# Editing an antibody Fv against an oxidoreductase-like protein

The target is an oxidoreductase-like domain-containing protein from Caenorhabditis.

Target sequence: MSRPVEPEPGLCCQEGCASCVWLVYAQELLDYYRQKYPKDTAERVREQIQDKIESPSVKEYVLMELAMSEKRYNEMAMMGKKKKKPG

Starting Fv, numbered sequentially along each chain: VH: EVQLVESGGGLVQPGGSLRLSCAASGFDVFDYKIHWVRQAPGKGLEWVARIWPEGETTRYADSVKGRFTISADTSKNTAYLQMNSLRAEDTAVYYCAKAIPFNLSNAFDVWGQGTLVTVSS VL: DIQMTQSPSSLSASVGDRVTITCRASQDLSLLLKNYLAWYQQKPGKAPKLLIYWADTLQSGVPSRFSGSGSGTDFTLTISSLQPEDFATYYCQQGYSNTLTFGQGTKVEIK

This is the structural model for those sequences.
């Protein structure tokens, strides 16, 4: 699975919408990191999103949507386990 | 243990170039944000640049954009700061530092000992 | 860039005193109820040492007499009972934006 490509600058609607290009990118990162770092998936995605989104309102929206999505995923999977990397 | 060791500092003339190294041990440079922070003699701390190999991003302070390039060689577990077109105001002790992983604070929990760069005629 | 302004530039205090240092950011440092502000201590000839991150979280191994508070744009580092080894310069640093910045520093001298 290849690394997801960041959205093109200027494609962001700058509003919290379901088709937000940053939400799509975040989901692609979740799928990518689930394969590579299953224990640290959520932490790695949040760090990417925080670093790459410039707009505070868009960043807050995407991070909040990720947190809600991860909570639902963990509840449905019964045991979403996260481990931080050593060191 | 987690450790950062800078090297490559020295005396250089204005307009010259110098490459600093930041050798890491106890963690994989690929996964972490590695920063350069400098301190001119008798002055405060100034952030210079950051590399994050996993995130494929670099960031620079405006004062060094176009003159400095940060890079990493993950096979040597080392980050580098290539400094070109050096000016007297670049004279400083240069520290490399590691951000706390995964907690999003961008605070620096590990620092090297620093390496002195002197830009003087 | 986010400008960070510390106050005072220097202070002199006695052992046992309560010391406060303030840091003001040119814009709000909060995101999802976290404040992206760190405090460092630096002694002459040494690298900085992290004291506090997220404005109020004490780094492991740092004495409990150090504490941080504040939110948004205004932050405070407090030393509840100044000790002789606390002679140092203190820096705040914002971790909110992609271009990190430090305050200008506050030198604490023991009387």
């Amino acid at each position: 699975m290849s690394r997801p490509v960041e959205p093109e600058p200027g494609l962001c609607c700058q509003e919290g919408c379901a088709s937000c290009v940053w939400l799509v990118y975040a989901q692609e990162l979740l799928d990518y990191y689930r394969q590579k770092y299953p224990k640290d998936t959520a932490e790695r995605v949040r760090e990417q999103i925080q670093d790459k989104i410039e707009s505070p309102s868009v960043k807050e929206y995407v991070l909040m949507e990720l947190a809600m999505s991860e909570k639902r995923y963990n509840e449905m999977a019964m045991m979403g386990k996260k481990k931080k990397k050593p060191g | 243990e987690v450790q950062l060791v800078e090297s490559g500092g020295g005396l250089v003339q204005p307009g010259g170039s110098l490459r600093l190294s930041c050798a890491a041990s106890g963690f994989d440079v690929f996964d972490y944000k590695i920063h350069w922070v400098r301190q001119a003699p008798g002055k405060g701390l100034e952030w210079v640049a950051r590399i994050w190999p996993e995130g494929e991003t670099t960031r620079y302070a405006d004062s060094v954009k176009g003159r400095f390039t940060i890079s990493a060689d993950t096979s040597k577990n080392t980050a580098y700061l290539q400094m070109n077109s050096l000016r007297a105001e670049d004279t400083a002790v240069y520290y490399c530092a590691k951000a706390i992983p995964f907690n999003l604070s961008n605070a620096f929990d590990v620092w090297g000992q620093g390496t002195l760069v002197t830009v003087s005629s | 860039d986010i400008q960070m302004t510390q106050s005072p530039s220097s202070l002199s205090a006695s052992v046992g005193d309560r010391v406060t240092i303030t840091c003001r950011a040119s814009q709000d440092l909060s995101l999802l109820l976290k404040n992206y502000l760190a405090w460092y201590q630096q002694k002459p000839g040494k690298a900085p040492k992290l004291l506090i991150y997220w404005a109020d979280t004490l780094q492991s191994g740092v004495p409990s007499r150090f504490s941080g508070s504040g939110s948004g744009t205004d932050f405070t580092l407090t030393i509840s009972s100044l000790q002789p080894e606390d002679f140092a310069t203190y820096y705040c640093q914002q971790g909110y934006s992609n271009t990190l910045t430090f305050g200008q520093g506050t030198k604490v001298e023991i009387k």

All structures and outcomes here are computed predictions about the interface, not measurements.

## Heavy G55I and L104A

Problem: In CDR-H2, heavy G55 makes a backbone hydrogen bond to target K52. In CDR-H3, heavy L104 rests against target R46, E47 and Q50, with a backbone hydrogen bond to Q50. Suppose both edits are introduced. What happens to binding?

Solution: It is predicted to weaken greatly, and the starting design remains the current lead. The mutant cannot be placed reliably. Isoleucine may crowd a tight spot, while alanine offers less packing surface.

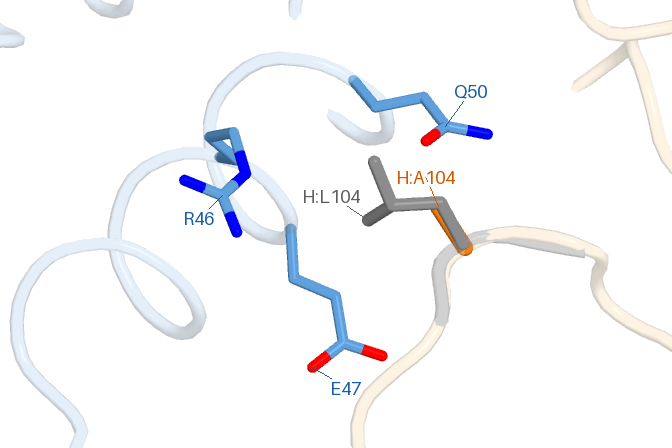
Heavy L104A overlaid on the earlier pose near target R46, E47 and Q50, with the old side chain gray, the new orange and the target blue. In every panel, a dashed line is a polar contact in that particular model; a bond that most other predictions lack is treated as absent in the text.

## Heavy K33H and P101Q

Problem: Heavy K33 (CDR-H1) lies against target E47 and forms a salt bridge with D51. Heavy P101 (CDR-H3) has no steady contact. Is complex formation favoured or disfavoured?

Solution: Strongly disfavoured in the prediction, with no dependable pose. Shorter, mostly neutral histidine may replace lysine poorly beside two acidic residues.

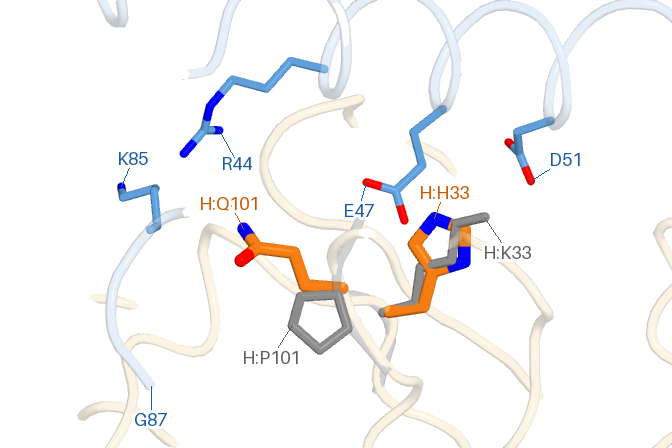
Heavy K33H and P101Q overlaid on the earlier pose near target R44, E47 and D51.

## Heavy F102N and light Y96V

Problem: Heavy F102 (CDR-H3) covers target D40, E43 and R44. Light Y96 (CDR-L3) grazes target P56 and K59. What do the edits do to the complex's strength?

Solution: They are predicted to weaken it sharply. No clear binding mode emerges, perhaps because asparagine lacks the ring's broad face.

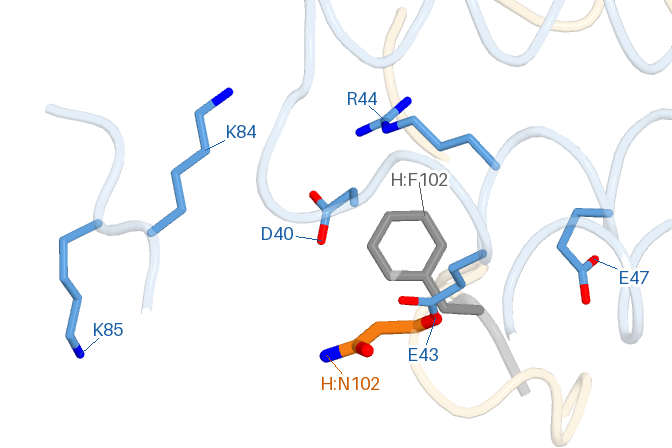
Heavy F102N near target D40, E43 and R44.

## Heavy G55L and light Y36H

Problem: Heavy G55 bonds to target K52 through its backbone, and light Y36 (CDR-L1) leans on target Q50. State how these edits alter the interaction.

Solution: The modelled interaction is greatly diminished, and the pose is uncertain. Leucine, like isoleucine, may not fit where glycine does, though neither edit is isolated.

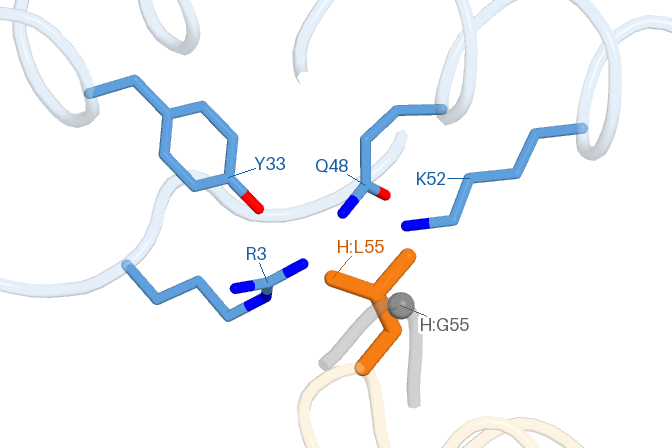
Heavy G55L overlaid on the earlier pose near target Q48 and K52.

## Heavy E56Y and L104S, light N98K

Problem: Heavy E56 (CDR-H2) pairs with target R3, heavy L104 lies along target R46, E47 and Q50, and light N98 (CDR-L3) hydrogen-bonds to target D51's backbone. How would binding respond?

Solution: It would probably be far weaker. The mutant has no settled position. Tyrosine cannot keep the salt bridge, and serine gives up hydrophobic bulk, so several losses may combine.

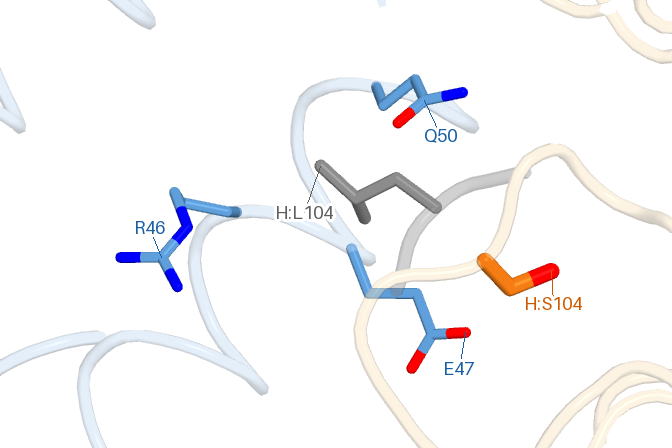
Heavy L104S overlaid on the earlier pose near target R46, E47 and Q50.

## Heavy F30M, D31G and L104R

Problem: In CDR-H1, heavy F30 brushes target Y37 and heavy D31 forms a salt bridge with target R44. Heavy L104 contacts target R46, E47 and Q50. Do the edits favour or disfavour the complex?

Solution: They are predicted to disfavour it heavily, leaving its geometry unresolved. Glycine removes a charge partner, and the new arginine may be repelled by target R46.

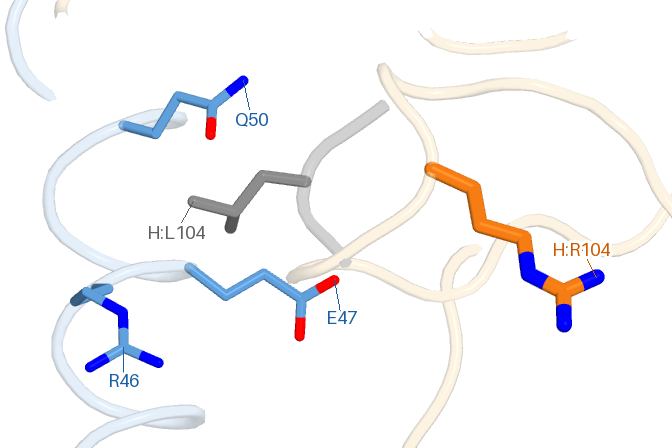
Heavy L104R overlaid on the earlier pose near target R46, E47 and Q50.

## Heavy W52Y and F102L, light N98H

Problem: Heavy W52 (CDR-H2) spans target E47, Q48 and D51, and heavy F102 covers target D40, E43 and R44. Light N98 bonds to target D51's backbone. What happens to the complex's strength?

Solution: Its computed strength falls steeply, with no trustworthy pose. Shrinking two aromatic side chains plausibly leaves too little contact with the target helix.

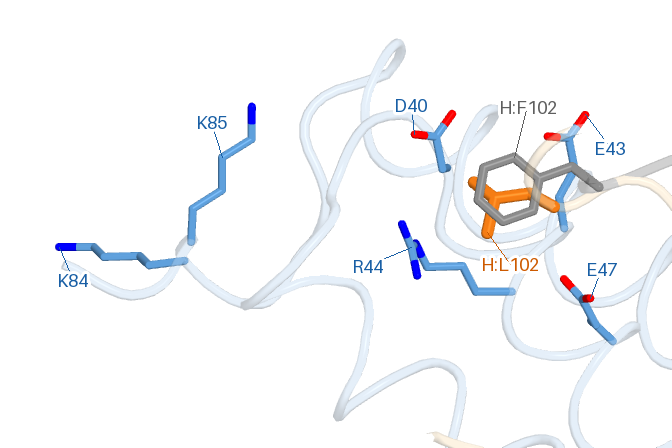
Heavy F102L near target D40, E43 and R44.

## Light L31V and Y36P

Problem: In CDR-L1, light L31 nestles against target K59 and E60, and light Y36 against target Q50. State how the interaction changes.

Solution: It is predicted to be much diminished, and the mutant finds no clear seat. Valine has less reach, and proline may distort the loop.

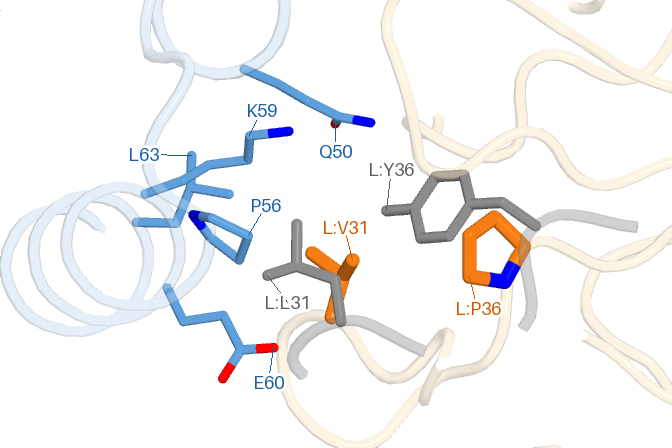
Light L31V and Y36P near target Q50, K59 and E60.

## Heavy G55E and F102A, light Y96H

Problem: Heavy G55's backbone bonds to target K52, heavy F102 covers target D40, E43 and R44, and light Y96 skims target P56 and K59. Suppose all three change. What happens to binding?

Solution: It would likely weaken greatly. No convincing arrangement emerges. Alanine removes the ring, and glutamate may be too large for glycine's place despite the nearby lysine.

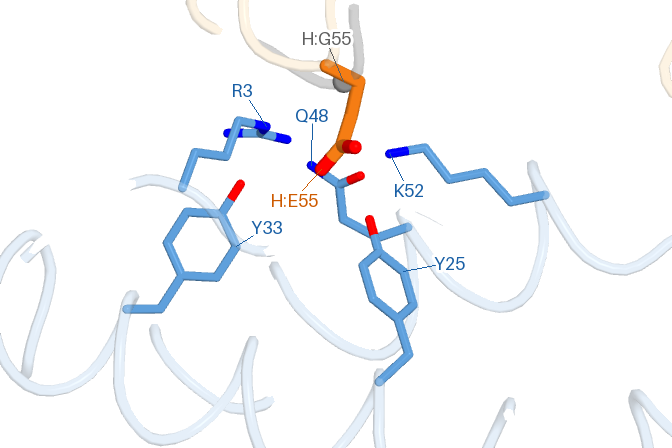
Heavy G55E overlaid on the earlier pose near target R3, Q48 and K52.

## Heavy Y32F and F102Y

Problem: Heavy Y32 (CDR-H1) has no steady contact, while heavy F102 rests on target D40, E43 and R44. Is complex formation favoured or disfavoured?

Solution: Neither; it is predicted to be about the same, and the edits are not kept. Heavy Y102 retains the packing and adds a hydrogen bond to target R44, while heavy F32 still makes no steady contact. The ring appears to matter more than the hydroxyl.

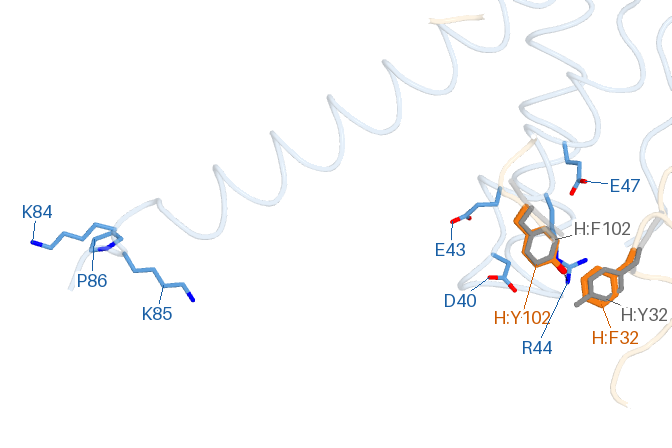
Heavy F102Y and Y32F near target D40, E43 and R44.

## Heavy R50F and light Y96L

Problem: Heavy R50 (CDR-H2) forms a salt bridge with target D51. Light Y96 only just reaches target P56 and K59. What do the edits do to the complex's strength?

Solution: They weaken it markedly in the prediction, and placement becomes unreliable. Phenylalanine cannot balance the aspartate's charge, which is one plausible cause.

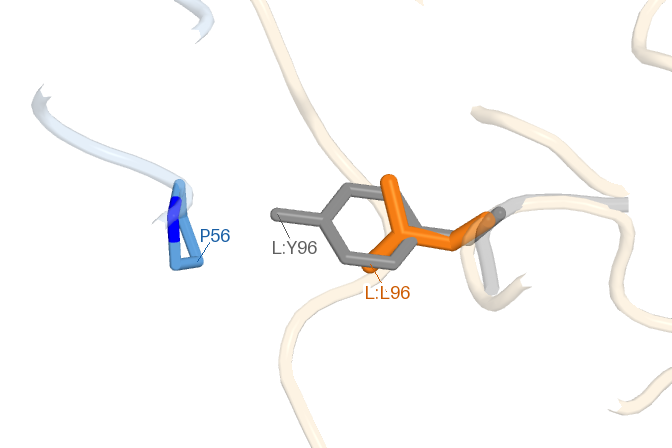
Light Y96L overlaid on the earlier pose near target P56.

## Heavy P101R and light Y36H

Problem: Heavy P101 has no steady contact, and light Y36 leans on target Q50. State how these edits alter the interaction.

Solution: The predicted interaction is enhanced, and this mutant becomes the current lead. Heavy R101 forms a salt bridge with target E47, although it also approaches the like-charged R44. Light H36 only grazes target Q50.

Elsewhere, heavy F102 gains packing and a backbone hydrogen bond with target E47, and light L32 reaches target M64. Heavy D31 loses its bridge to target R44, and heavy K33 its packing on E47. A closer hold on E47 by CDR-H3 may explain the gain, but neither edit is tested alone.

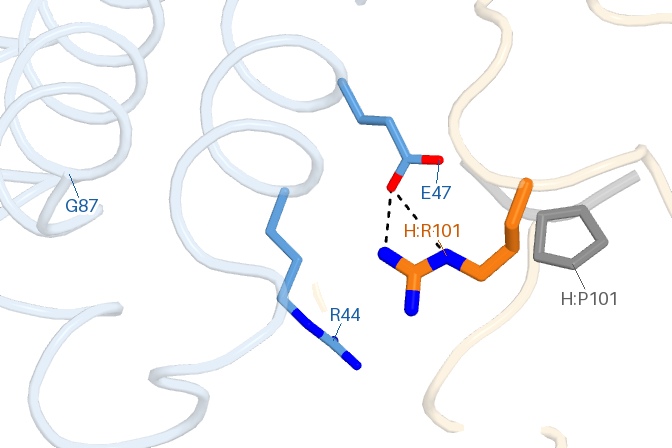
Heavy P101R near target R44 and E47.

## Heavy R59S, light L31I and L32M

Problem: In the current lead, heavy R59 (CDR-H2) holds target D51 by a salt bridge and a hydrogen bond to its backbone. Light L31 touches target K59, E60 and L63, and light L32 touches E60, L63 and M64. How would binding respond?

Solution: It would probably weaken greatly. The mutant lacks a well-defined pose. Serine forfeits the salt bridge, and the reshaped light-chain residues may fit less snugly.

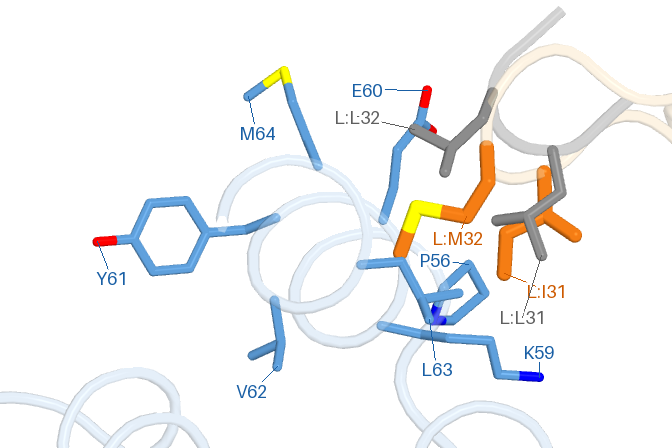
Light L31I and L32M overlaid on the earlier pose near target K59, E60, L63 and M64.

## Light H36Y and G95S

Problem: Light H36 grazes target Q50, and light G95 (CDR-L3) has no steady contact. Is complex formation favoured or disfavoured?

Solution: Strongly disfavoured in the prediction, with the pose left in doubt. The contacts do not explain this. Since the starting design accommodates light Y36, serine may be disturbing CDR-L3's shape.

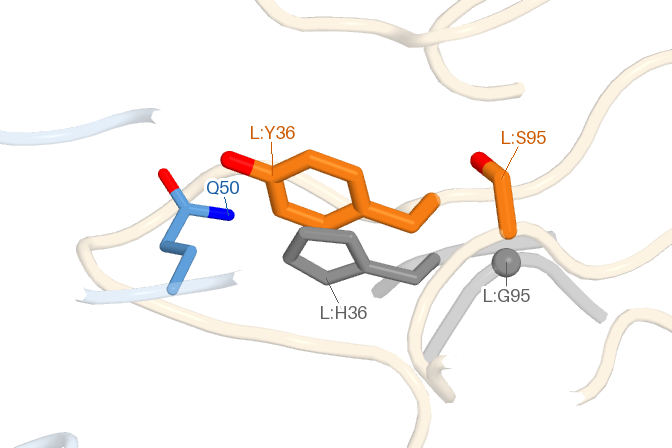
Light H36Y and G95S, with target Q50.

## Heavy F102Q, light L31F and N98L

Problem: Heavy F102 covers target D40, E43, R44 and E47, with a backbone bond to E47. Light L31 meets target K59, E60 and L63, and light N98 bonds to target D51's backbone. What happens to the complex's strength?

Solution: It is predicted to drop sharply, with no reliable placement. Glutamine lacks the ring, phenylalanine may crowd the light-chain contact, and leucine's side chain cannot hydrogen-bond.

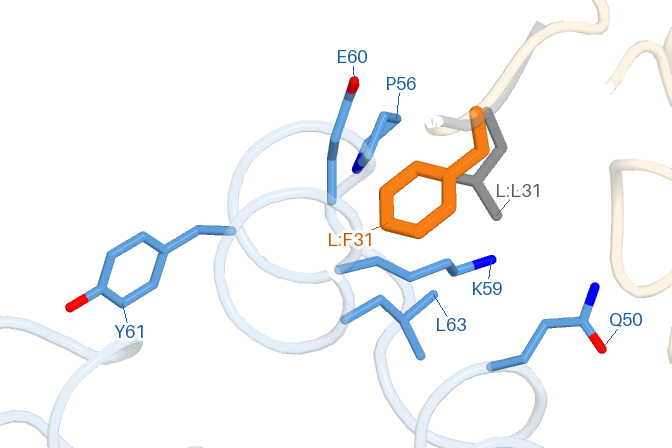
Light L31F overlaid on the earlier pose near target K59, E60 and L63.

## Heavy Y32S, light L33N and H36Y

Problem: Neither heavy Y32 nor light L33 (CDR-L1) steadily touches the target, and light H36 grazes target Q50. State how these edits alter the interaction.

Solution: The modelled interaction is enhanced, making this mutant the current lead. Heavy S32 and light N33 make no steady contact, and light Y36 only brushes target Q50. Heavy D31 regains its salt bridge with target R44, while heavy E54 nears the like-charged target E47 and light L31 loses target L63. The benefit may come indirectly through loop shape, and no single edit can be credited.

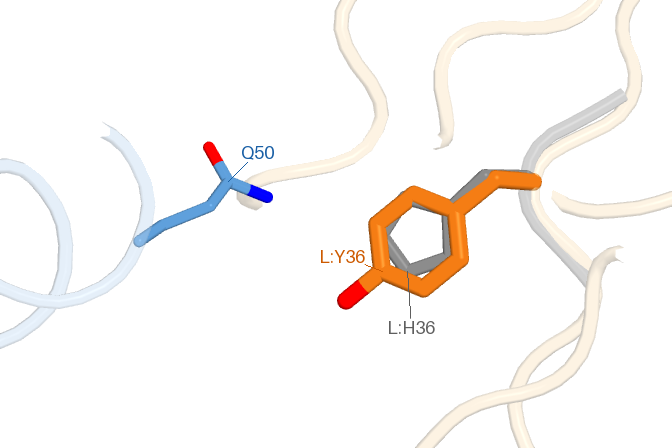
Light H36Y beside target Q50.

## What the predictions favour

This last mutant is the best overall. It carries heavy Y32S, heavy P101R and light L33N, with light Y36 restored. Its predicted binding is far better than the starting design's, although the modelled interface is only moderately certain.

Final Fv: VH: EVQLVESGGGLVQPGGSLRLSCAASGFDVFDSKIHWVRQAPGKGLEWVARIWPEGETTRYADSVKGRFTISADTSKNTAYLQMNSLRAEDTAVYYCAKAIRFNLSNAFDVWGQGTLVTVSS VL: DIQMTQSPSSLSASVGDRVTITCRASQDLSLLNKNYLAWYQQKPGKAPKLLIYWADTLQSGVPSRFSGSGSGTDFTLTISSLQPEDFATYYCQQGYSNTLTFGQGTKVEIK

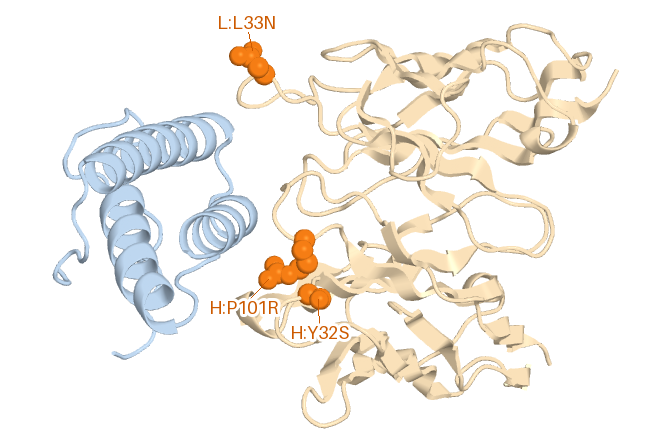
The final complex, with the target pale blue, the binder pale orange and side chains that differ from the start as orange spheres.

The predictions favour complementary charges along the target's helical face: arginines at heavy 50 and 59 for target D51, arginine at heavy 101 for target E47, and acidic residues at heavy 31 and 54 for target R44. Heavy E56 pairs with R3 in a target loop.

They also favour broad packing: tryptophan at heavy 52, phenylalanine or tyrosine at heavy 102, leucine at heavy 104, and leucines at light 31 and 32 against target K59, E60, L63 and M64. Glycine appears to suit heavy 55, beside target K52.

The changes to avoid, by these predictions, are adding a side chain at heavy 55, removing the ring at heavy 102, replacing heavy L104, or stripping target D51 of its arginine partners. Each appears only alongside other edits, so these individual preferences remain inferences.